Scientist: What is the target?

Colleague: The Ras-binding domain of human PI3K catalytic subunit delta. The site spans strands, a helix and neighbouring loops. The structures are models, so every binding effect is predicted, not measured.

Scientist: The target sequence is: NRALLVNVKFEGSEESFTFQVSTKDVPLALMACALRKKATVFRQPLVEQPEDYTLQVNGRHEYLYGSYPLCQFQYICSCLHSGLTPHLTMVH

The starting minibinder is: SAADQERLQRLLVRLDRLEDDLEEMRFYLPKTRANRRLHARINRALGEVQRAADAVSDAREAGDGSKIPEYAARTRRLERIVAGLAREVRAILQ

Structure prediction before any mutation:
């Protein structure tokens, strides 16, 4: 699967964003996309760095850490198999 | 005013949520002949949401809050339309 849809919220906010990435993207690339999406929606300059965040699986003590493609994480694989959108939180 | 800017910003966030929801529906709904009409309705709603967002964005840039009630009503109408489409898509994907 080349395309992957993800839902991302920022810690402390109830608002979420849904956008497309590649299953071959790494977590850092996903976080960069999330920051660009937030900046666009709020009409704000993009000044935050993805390296300052980690990605958490919503409701779990599970993090998408490292330089591995998204498709190598068990949570992502499970979502892809089930046709479900992964729900993730940008944690500072 | 600062209050008008905040109201317009909140409308943009709501409209972005609708756009994201519609794109998610399009992503998962198979592009089959049976789904052709539903895809057309999703695409039409997406255009309406985008035009609404453009109008709100233009008002925000111009500092013009005079039509905020109109924008809010349009947003609520679009939210109802998107909710209906979401229910139809979920029924097909079940």
């Amino acid at each position: 699967n080349r395309a992957l849809l993800v839902n991302v919220k920022f810690e402390g906010s109830e608002e979420s964003f849904t956008f497309q990435v590649s299953t071959k993207d790494v977590p850092l690339a996903l976080m960069a996309c999330a920051l660009r999406k937030k900046a666009t929606v709020f009409r704000q300059p993009l000044v935050e760095q993805p390296e300052d965040y980690t990605l958490q699986v919503n409701g779990r003590h599970e993090y998408l850490y490292g330089s591995y493609p998204l498709c190598q994480f068990q949570y992502i694989c499970s979502c892809l198999h089930s046709g479900l959108t992964p729900h993730l939180t940008m944690v500072h | 005013s600062a209050a008008d800017q905040e109201r317009l910003q909140r409308l943009l966030v709501r409209l972005d949520r609708l756009e994201d929801d519609l794109e998610e529906m399009r992503f998962y709904l198979p592009k089959t002949r049976a789904n052709r009409r539903l895809h057309a309705r999703i695409n039409r709603a997406l255009g309406e949401v985008q035009r609404a967002a453009d109008a709100v964005s233009d008002a925000r840039e111009a500092g013009d809050g005079s039509k905020i009630p109109e924008y809010a009503a349009r947003t609520r109408r679009l939210e109802r339309i998107v909710a209906g489409l979401a229910r139809e898509v979920r029924a097909i994907l079940q």

What happens with the binder substitutions p.Gln9Tyr, p.Leu12Ile, p.Asp16His and p.Asp20Asn, all in helix 1?

Colleague: On the target, Gln9 contacts Val41 and Phe42, Leu12 touches Arg43, both aspartates pair with Lys37, and Asp20 also bonds to Thr18. Predicted affinity increases greatly, making this mutant the current lead. The binder shifts: Tyr9 hydrogen-bonds to target Glu15 and joins Ile12 against target Phe42, while His16 covers target Phe17 and Val41. Asn20 bonds to the target backbone at Ser16 and Thr18, plausibly because its amide both donates and accepts hydrogen bonds. No substitution can be credited individually.

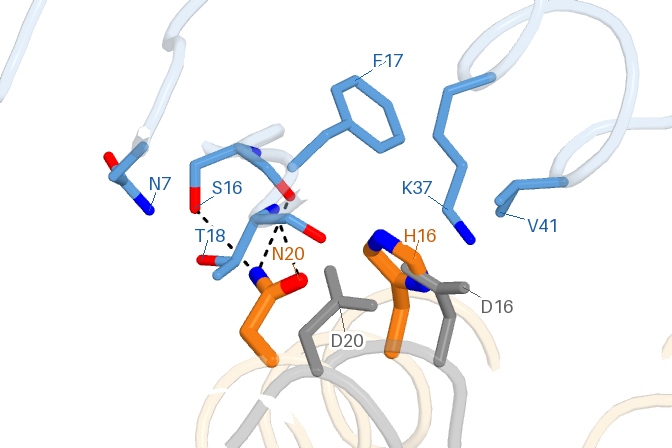
p.Asp20Asn and p.Asp16His near target Ser16, Phe17 and Thr18, with old side chains gray, new ones orange and target residues blue. Throughout, dashed lines are the polar contacts of just the one model drawn; some don't hold up in repeat predictions, and the text doesn't count them.

Scientist: What about p.His16Asn alone?

Colleague: His16 rests on target Phe17 and Val41. The substitution is expected to help, and this becomes the current lead. Asn16 keeps those contacts and adds a hydrogen bond to the target's Ser16 backbone, which may explain the gain.

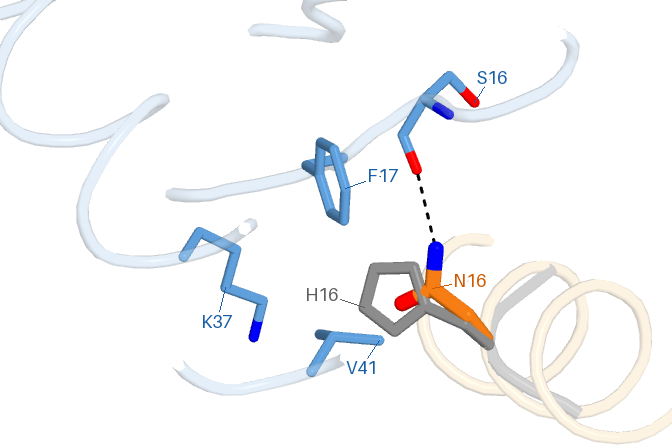
p.His16Asn beside target Ser16, Phe17 and Val41.

Scientist: And p.Arg60Tyr, in helix 2?

Colleague: Arg60 has no stable target contact. Predicted affinity is essentially unchanged, so the lead stays. Tyr60 only grazes target Phe42, and contacts gained and lost elsewhere may cancel.

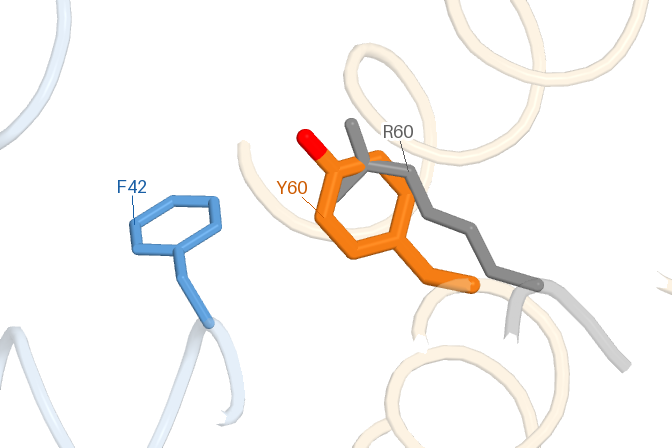
p.Arg60Tyr beside target Phe42.

Scientist: What does p.Phe27Val do in helix 1?

Colleague: Phe27 lies across target strand residues Ala3, Leu4, Leu5 and Gln20. Predicted affinity probably decreases. Valine reaches only Leu5 of these, and seems too small to cover the patch.

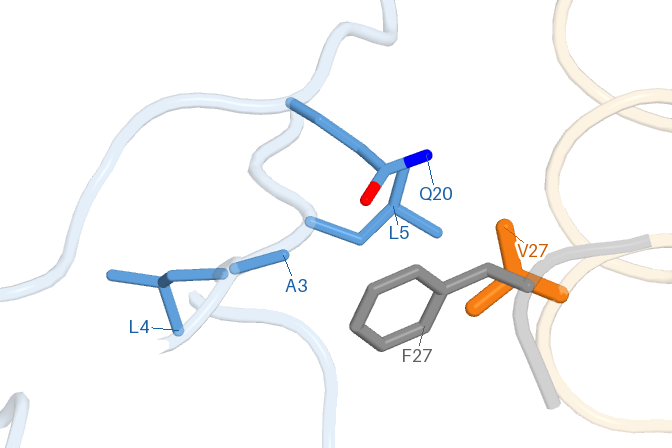
p.Phe27Val near target Ala3, Leu4, Leu5 and Gln20.

Scientist: How about p.Glu6Tyr, p.Glu23Leu and p.Arg60Tyr?

Colleague: Glu6 and Arg60 lack steady partners, and Glu23 brushes target Leu5 and Thr18. Predicted binding is about the same, so none is kept. Tyr6 remains unengaged, Leu23 meets target Thr18, and Tyr60 meets target Phe42. Losses elsewhere, including binder Glu61's salt bridge, may offset that packing.

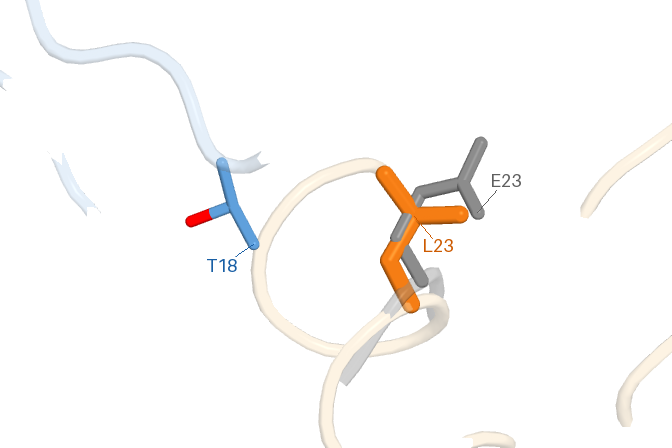
p.Glu23Leu beside target Thr18.

Scientist: And p.Glu61Ala?

Colleague: Glu61, in helix 2, lies against target Arg43 and forms a salt bridge with it. The substitution is expected to hurt slightly. Alanine still touches the arginine, so the missing charge is the likely cost.

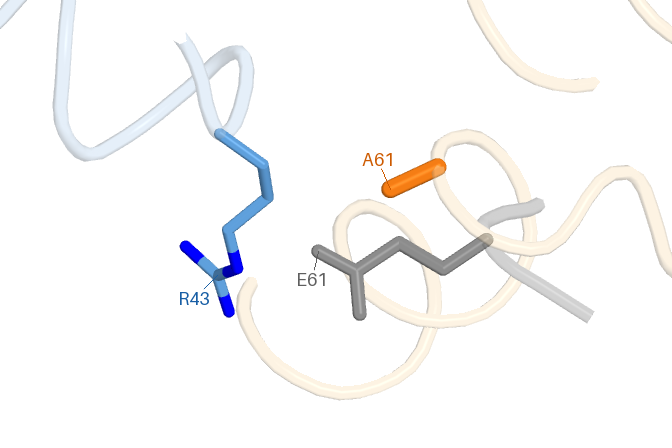
p.Glu61Ala beside target Arg43.

Scientist: What if p.Glu61Ala comes with p.Asn20Ser, p.Glu23Ile and p.Arg36Ala?

Colleague: Asn20 contacts target Ser16, Phe17 and Thr18. Glu23 skims the target strands, Glu61 pairs with target Arg43, and Arg36 has no lasting partner. Predicted affinity holds roughly level, and the lead stands. Ser20 bonds only to target Thr18, but Ile23 settles against target Leu5 and Thr18, perhaps compensating.

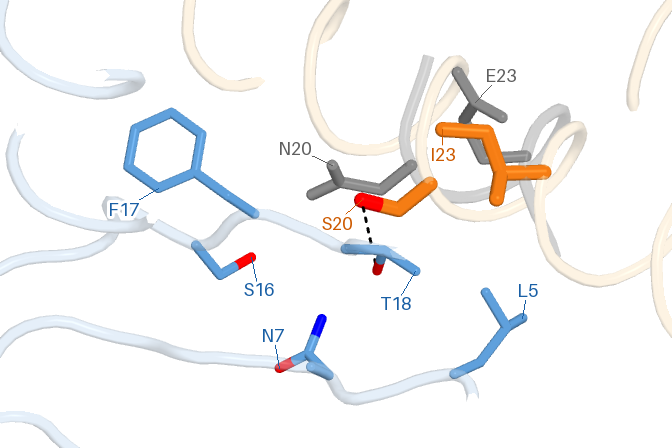
p.Asn20Ser and p.Glu23Ile near target Leu5, Ser16 and Thr18.

Scientist: What about p.Glu23Gln, p.Phe27Met and p.Asp54Glu?

Colleague: Glu23 makes glancing contact, Phe27 covers its strand patch, and Asp54 in helix 2 pairs with target Arg43. This mutant is predicted to impair binding greatly. Gln23 and Glu54 behave like their predecessors, but Met27 loses target Leu4 and Gln20, and neighbouring Tyr28 loses its bond to the target's Thr85 backbone. Removing the ring is a plausible cause, though it is not isolated here.

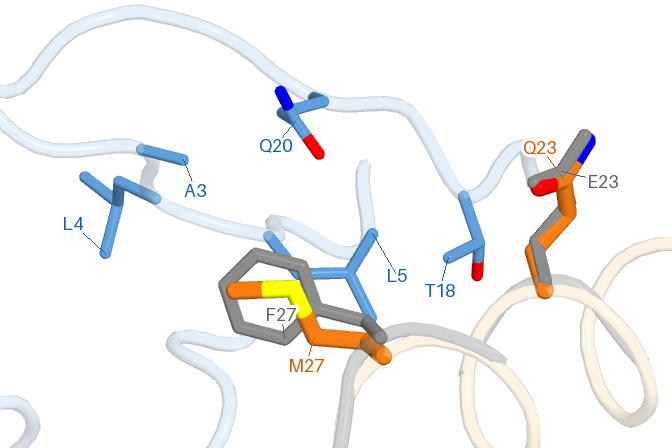
p.Phe27Met and p.Glu23Gln near target Ala3, Leu5, Thr18 and Gln20.

Scientist: And p.Asn16His with p.Arg60Tyr and p.Glu61Ala?

Colleague: Asn16 contacts target Ser16, Phe17 and Val41, Arg60 is unengaged, and Glu61 pairs with target Arg43. Predicted affinity increases slightly, so this becomes the current lead. His16 keeps the packing without the backbone bond, Tyr60 rests on target Phe42, and Ala61 touches target Arg43. Binder Tyr9 and Asn20 gain hydrogen bonds. None of these substitutions is favored alone, so their effects seem to depend on one another.

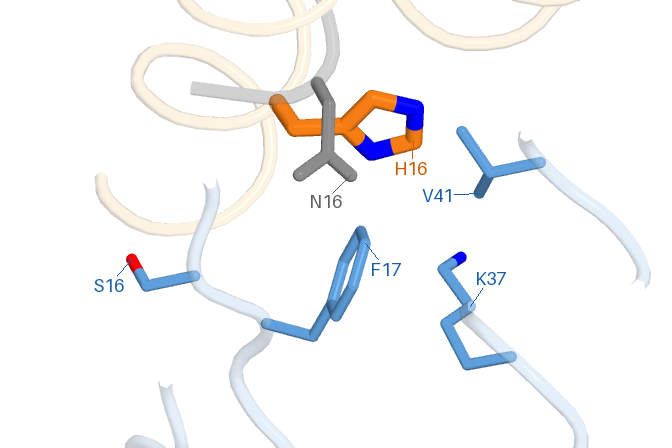
p.Asn16His beside target Ser16, Phe17 and Val41.

Scientist: What of p.Tyr9His, p.Glu19Tyr, p.Phe27Leu and p.Tyr28Asn?

Colleague: On the target, Tyr9 engages Glu14, Glu15 and Phe42, Glu19 pairs with Lys37, Phe27 covers the Leu5 patch, and Tyr28 contacts Gly83 and Thr85. The combination is expected to hurt badly. The binder cannot be placed reliably, so its new contacts are unknown. Stripping aromatic anchors along helix 1 may be responsible.

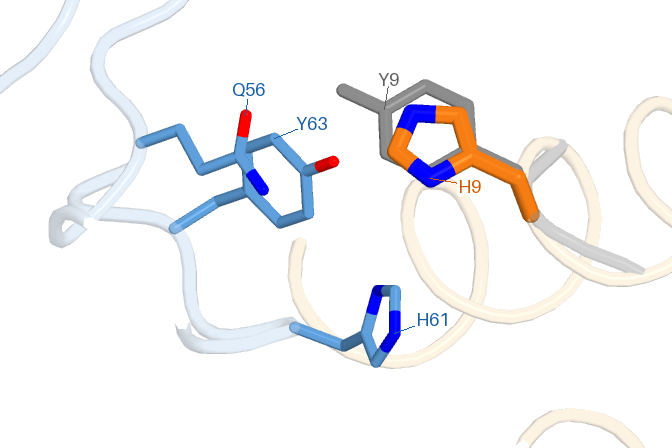
p.Tyr9His, with the old binder overlaid on the new pose, near target Gln56, His61 and Tyr63.

Scientist: How do p.Arg10Glu, p.His16Asn, p.Asn20Ser and p.Glu23Ile fare?

Colleague: On the target, Arg10 pairs with Glu14, His16 covers Phe17 and Val41, Asn20 bonds to Ser16 and Thr18, and Glu23 grazes Leu5 and Thr18. Predicted affinity decreases. Asn16 retains the packing and Ile23 meets target Leu5, but Glu10 has no steady partner and Ser20 loses target Ser16 and Phe17. Since an earlier mutant tolerates Ser20, the charge reversal may contribute.

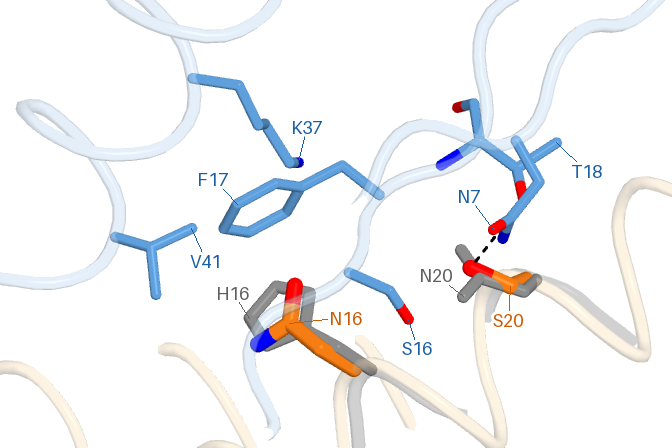
p.Asn20Ser and p.His16Asn near target Ser16, Phe17 and Thr18.

Scientist: And p.His16Ile, p.Glu19Asp and p.Asn20Trp?

Colleague: His16 touches target Phe17 and Val41, Glu19 pairs with target Lys37, and Asn20 bonds to the target backbone. Predicted affinity decreases sharply. Ile16 trades target Val41 for Glu15, and the shorter Asp19 loses the salt bridge. Trp20 lies against target Asn7, Thr18 and His87 without hydrogen bonds. Bulk apparently cannot replace those polar contacts.

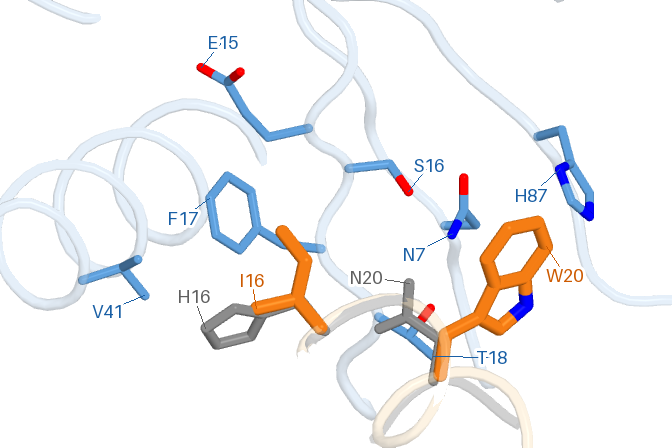
p.Asn20Trp and p.His16Ile near target Asn7, Phe17, Thr18 and His87.

Scientist: What about p.His16Asn, p.Asn20Ser and p.Ser57Gly?

Colleague: His16 and Asn20 sit as before, and Ser57 in helix 2 bonds to the target's Val41 backbone. This mutant is predicted to impair binding. Asn16 bonds to target Ser16 but leaves Val41, Ser20 holds only target Thr18, and Gly57 makes only faint contact. A looser hold on target Val41 may matter, as may glycine's tendency to destabilize helices.

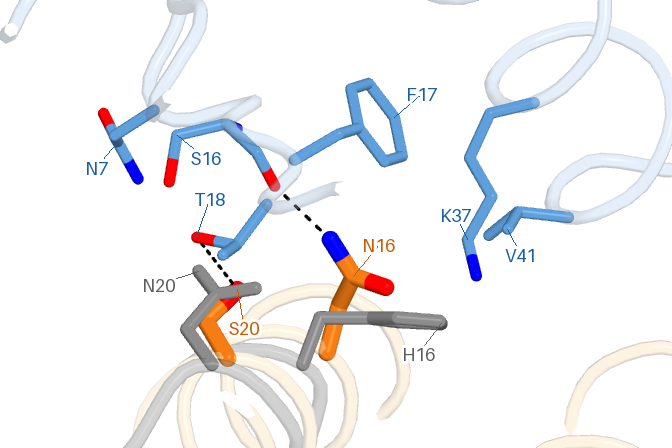
p.Asn20Ser and p.His16Asn near target Ser16, Thr18 and Val41.

Scientist: And p.Arg10Asn, p.Ile12Met, p.Asn20Leu and p.Asp58Gln?

Colleague: Arg10 and Asp58 form salt bridges with target Glu14 and Arg43, respectively. Ile12 touches target Phe42, and Asn20 bonds to the target backbone. The set is expected to hurt severely, and no dependable placement emerges. Removing both charges and the hydrogen-bonding amide could explain it.

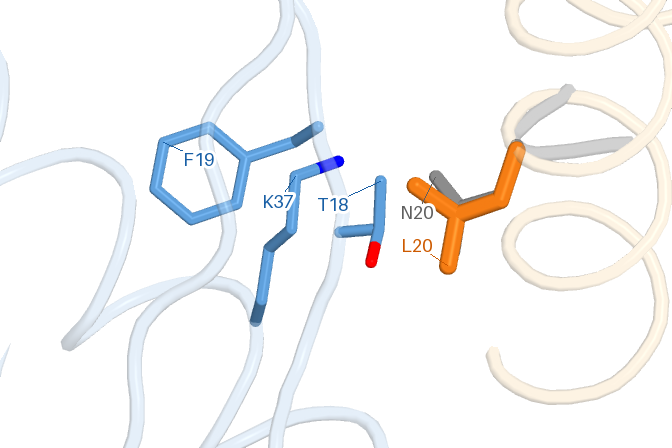
p.Asn20Leu, with the old binder overlaid on the new pose, near target Thr18, Phe19 and Lys37.

Scientist: Which design ranks highest overall?

Colleague: The current lead, whose predicted binding is far better than the start's. It carries p.Gln9Tyr, p.Leu12Ile, p.Asp16His, p.Asp20Asn, p.Arg60Tyr and p.Glu61Ala.

Its sequence is: SAADQERLYRLIVRLHRLENDLEEMRFYLPKTRANRRLHARINRALGEVQRAADAVSDAYAAGDGSKIPEYAARTRRLERIVAGLAREVRAILQ

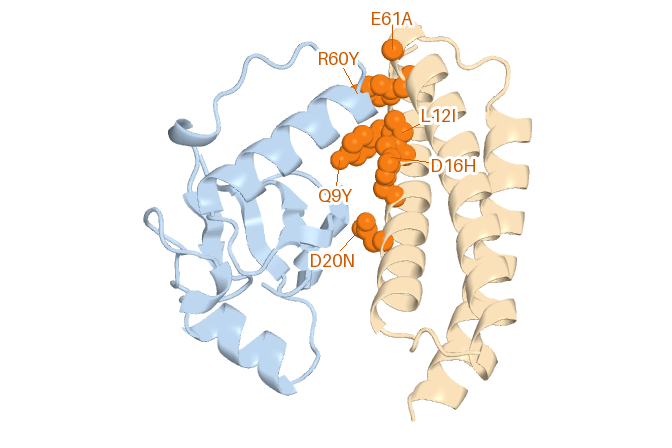
The final complex, with the target pale blue, the binder pale orange and side chains differing from the start as orange spheres.

Scientist: So what does this target want from a binder?

Colleague: Along helix 1, the predictions favor aromatic side chains at 9, 27 and 28, histidine or asparagine at 16 depending on the other substitutions, and asparagine at 20 to hydrogen-bond with the target backbone. Binder Tyr9, Ile12 and Tyr60 surround target Phe42, and Ser57 bonds to target Val41. Complementary charges complete the interface: binder Arg10 faces target Glu14, Glu19 faces target Lys37, and Asp54 and Asp58 face target Arg43. The predictions argue against losing the ring at 27, putting large hydrophobic residues at 20 or removing those charges, though most of that evidence comes from combined substitutions.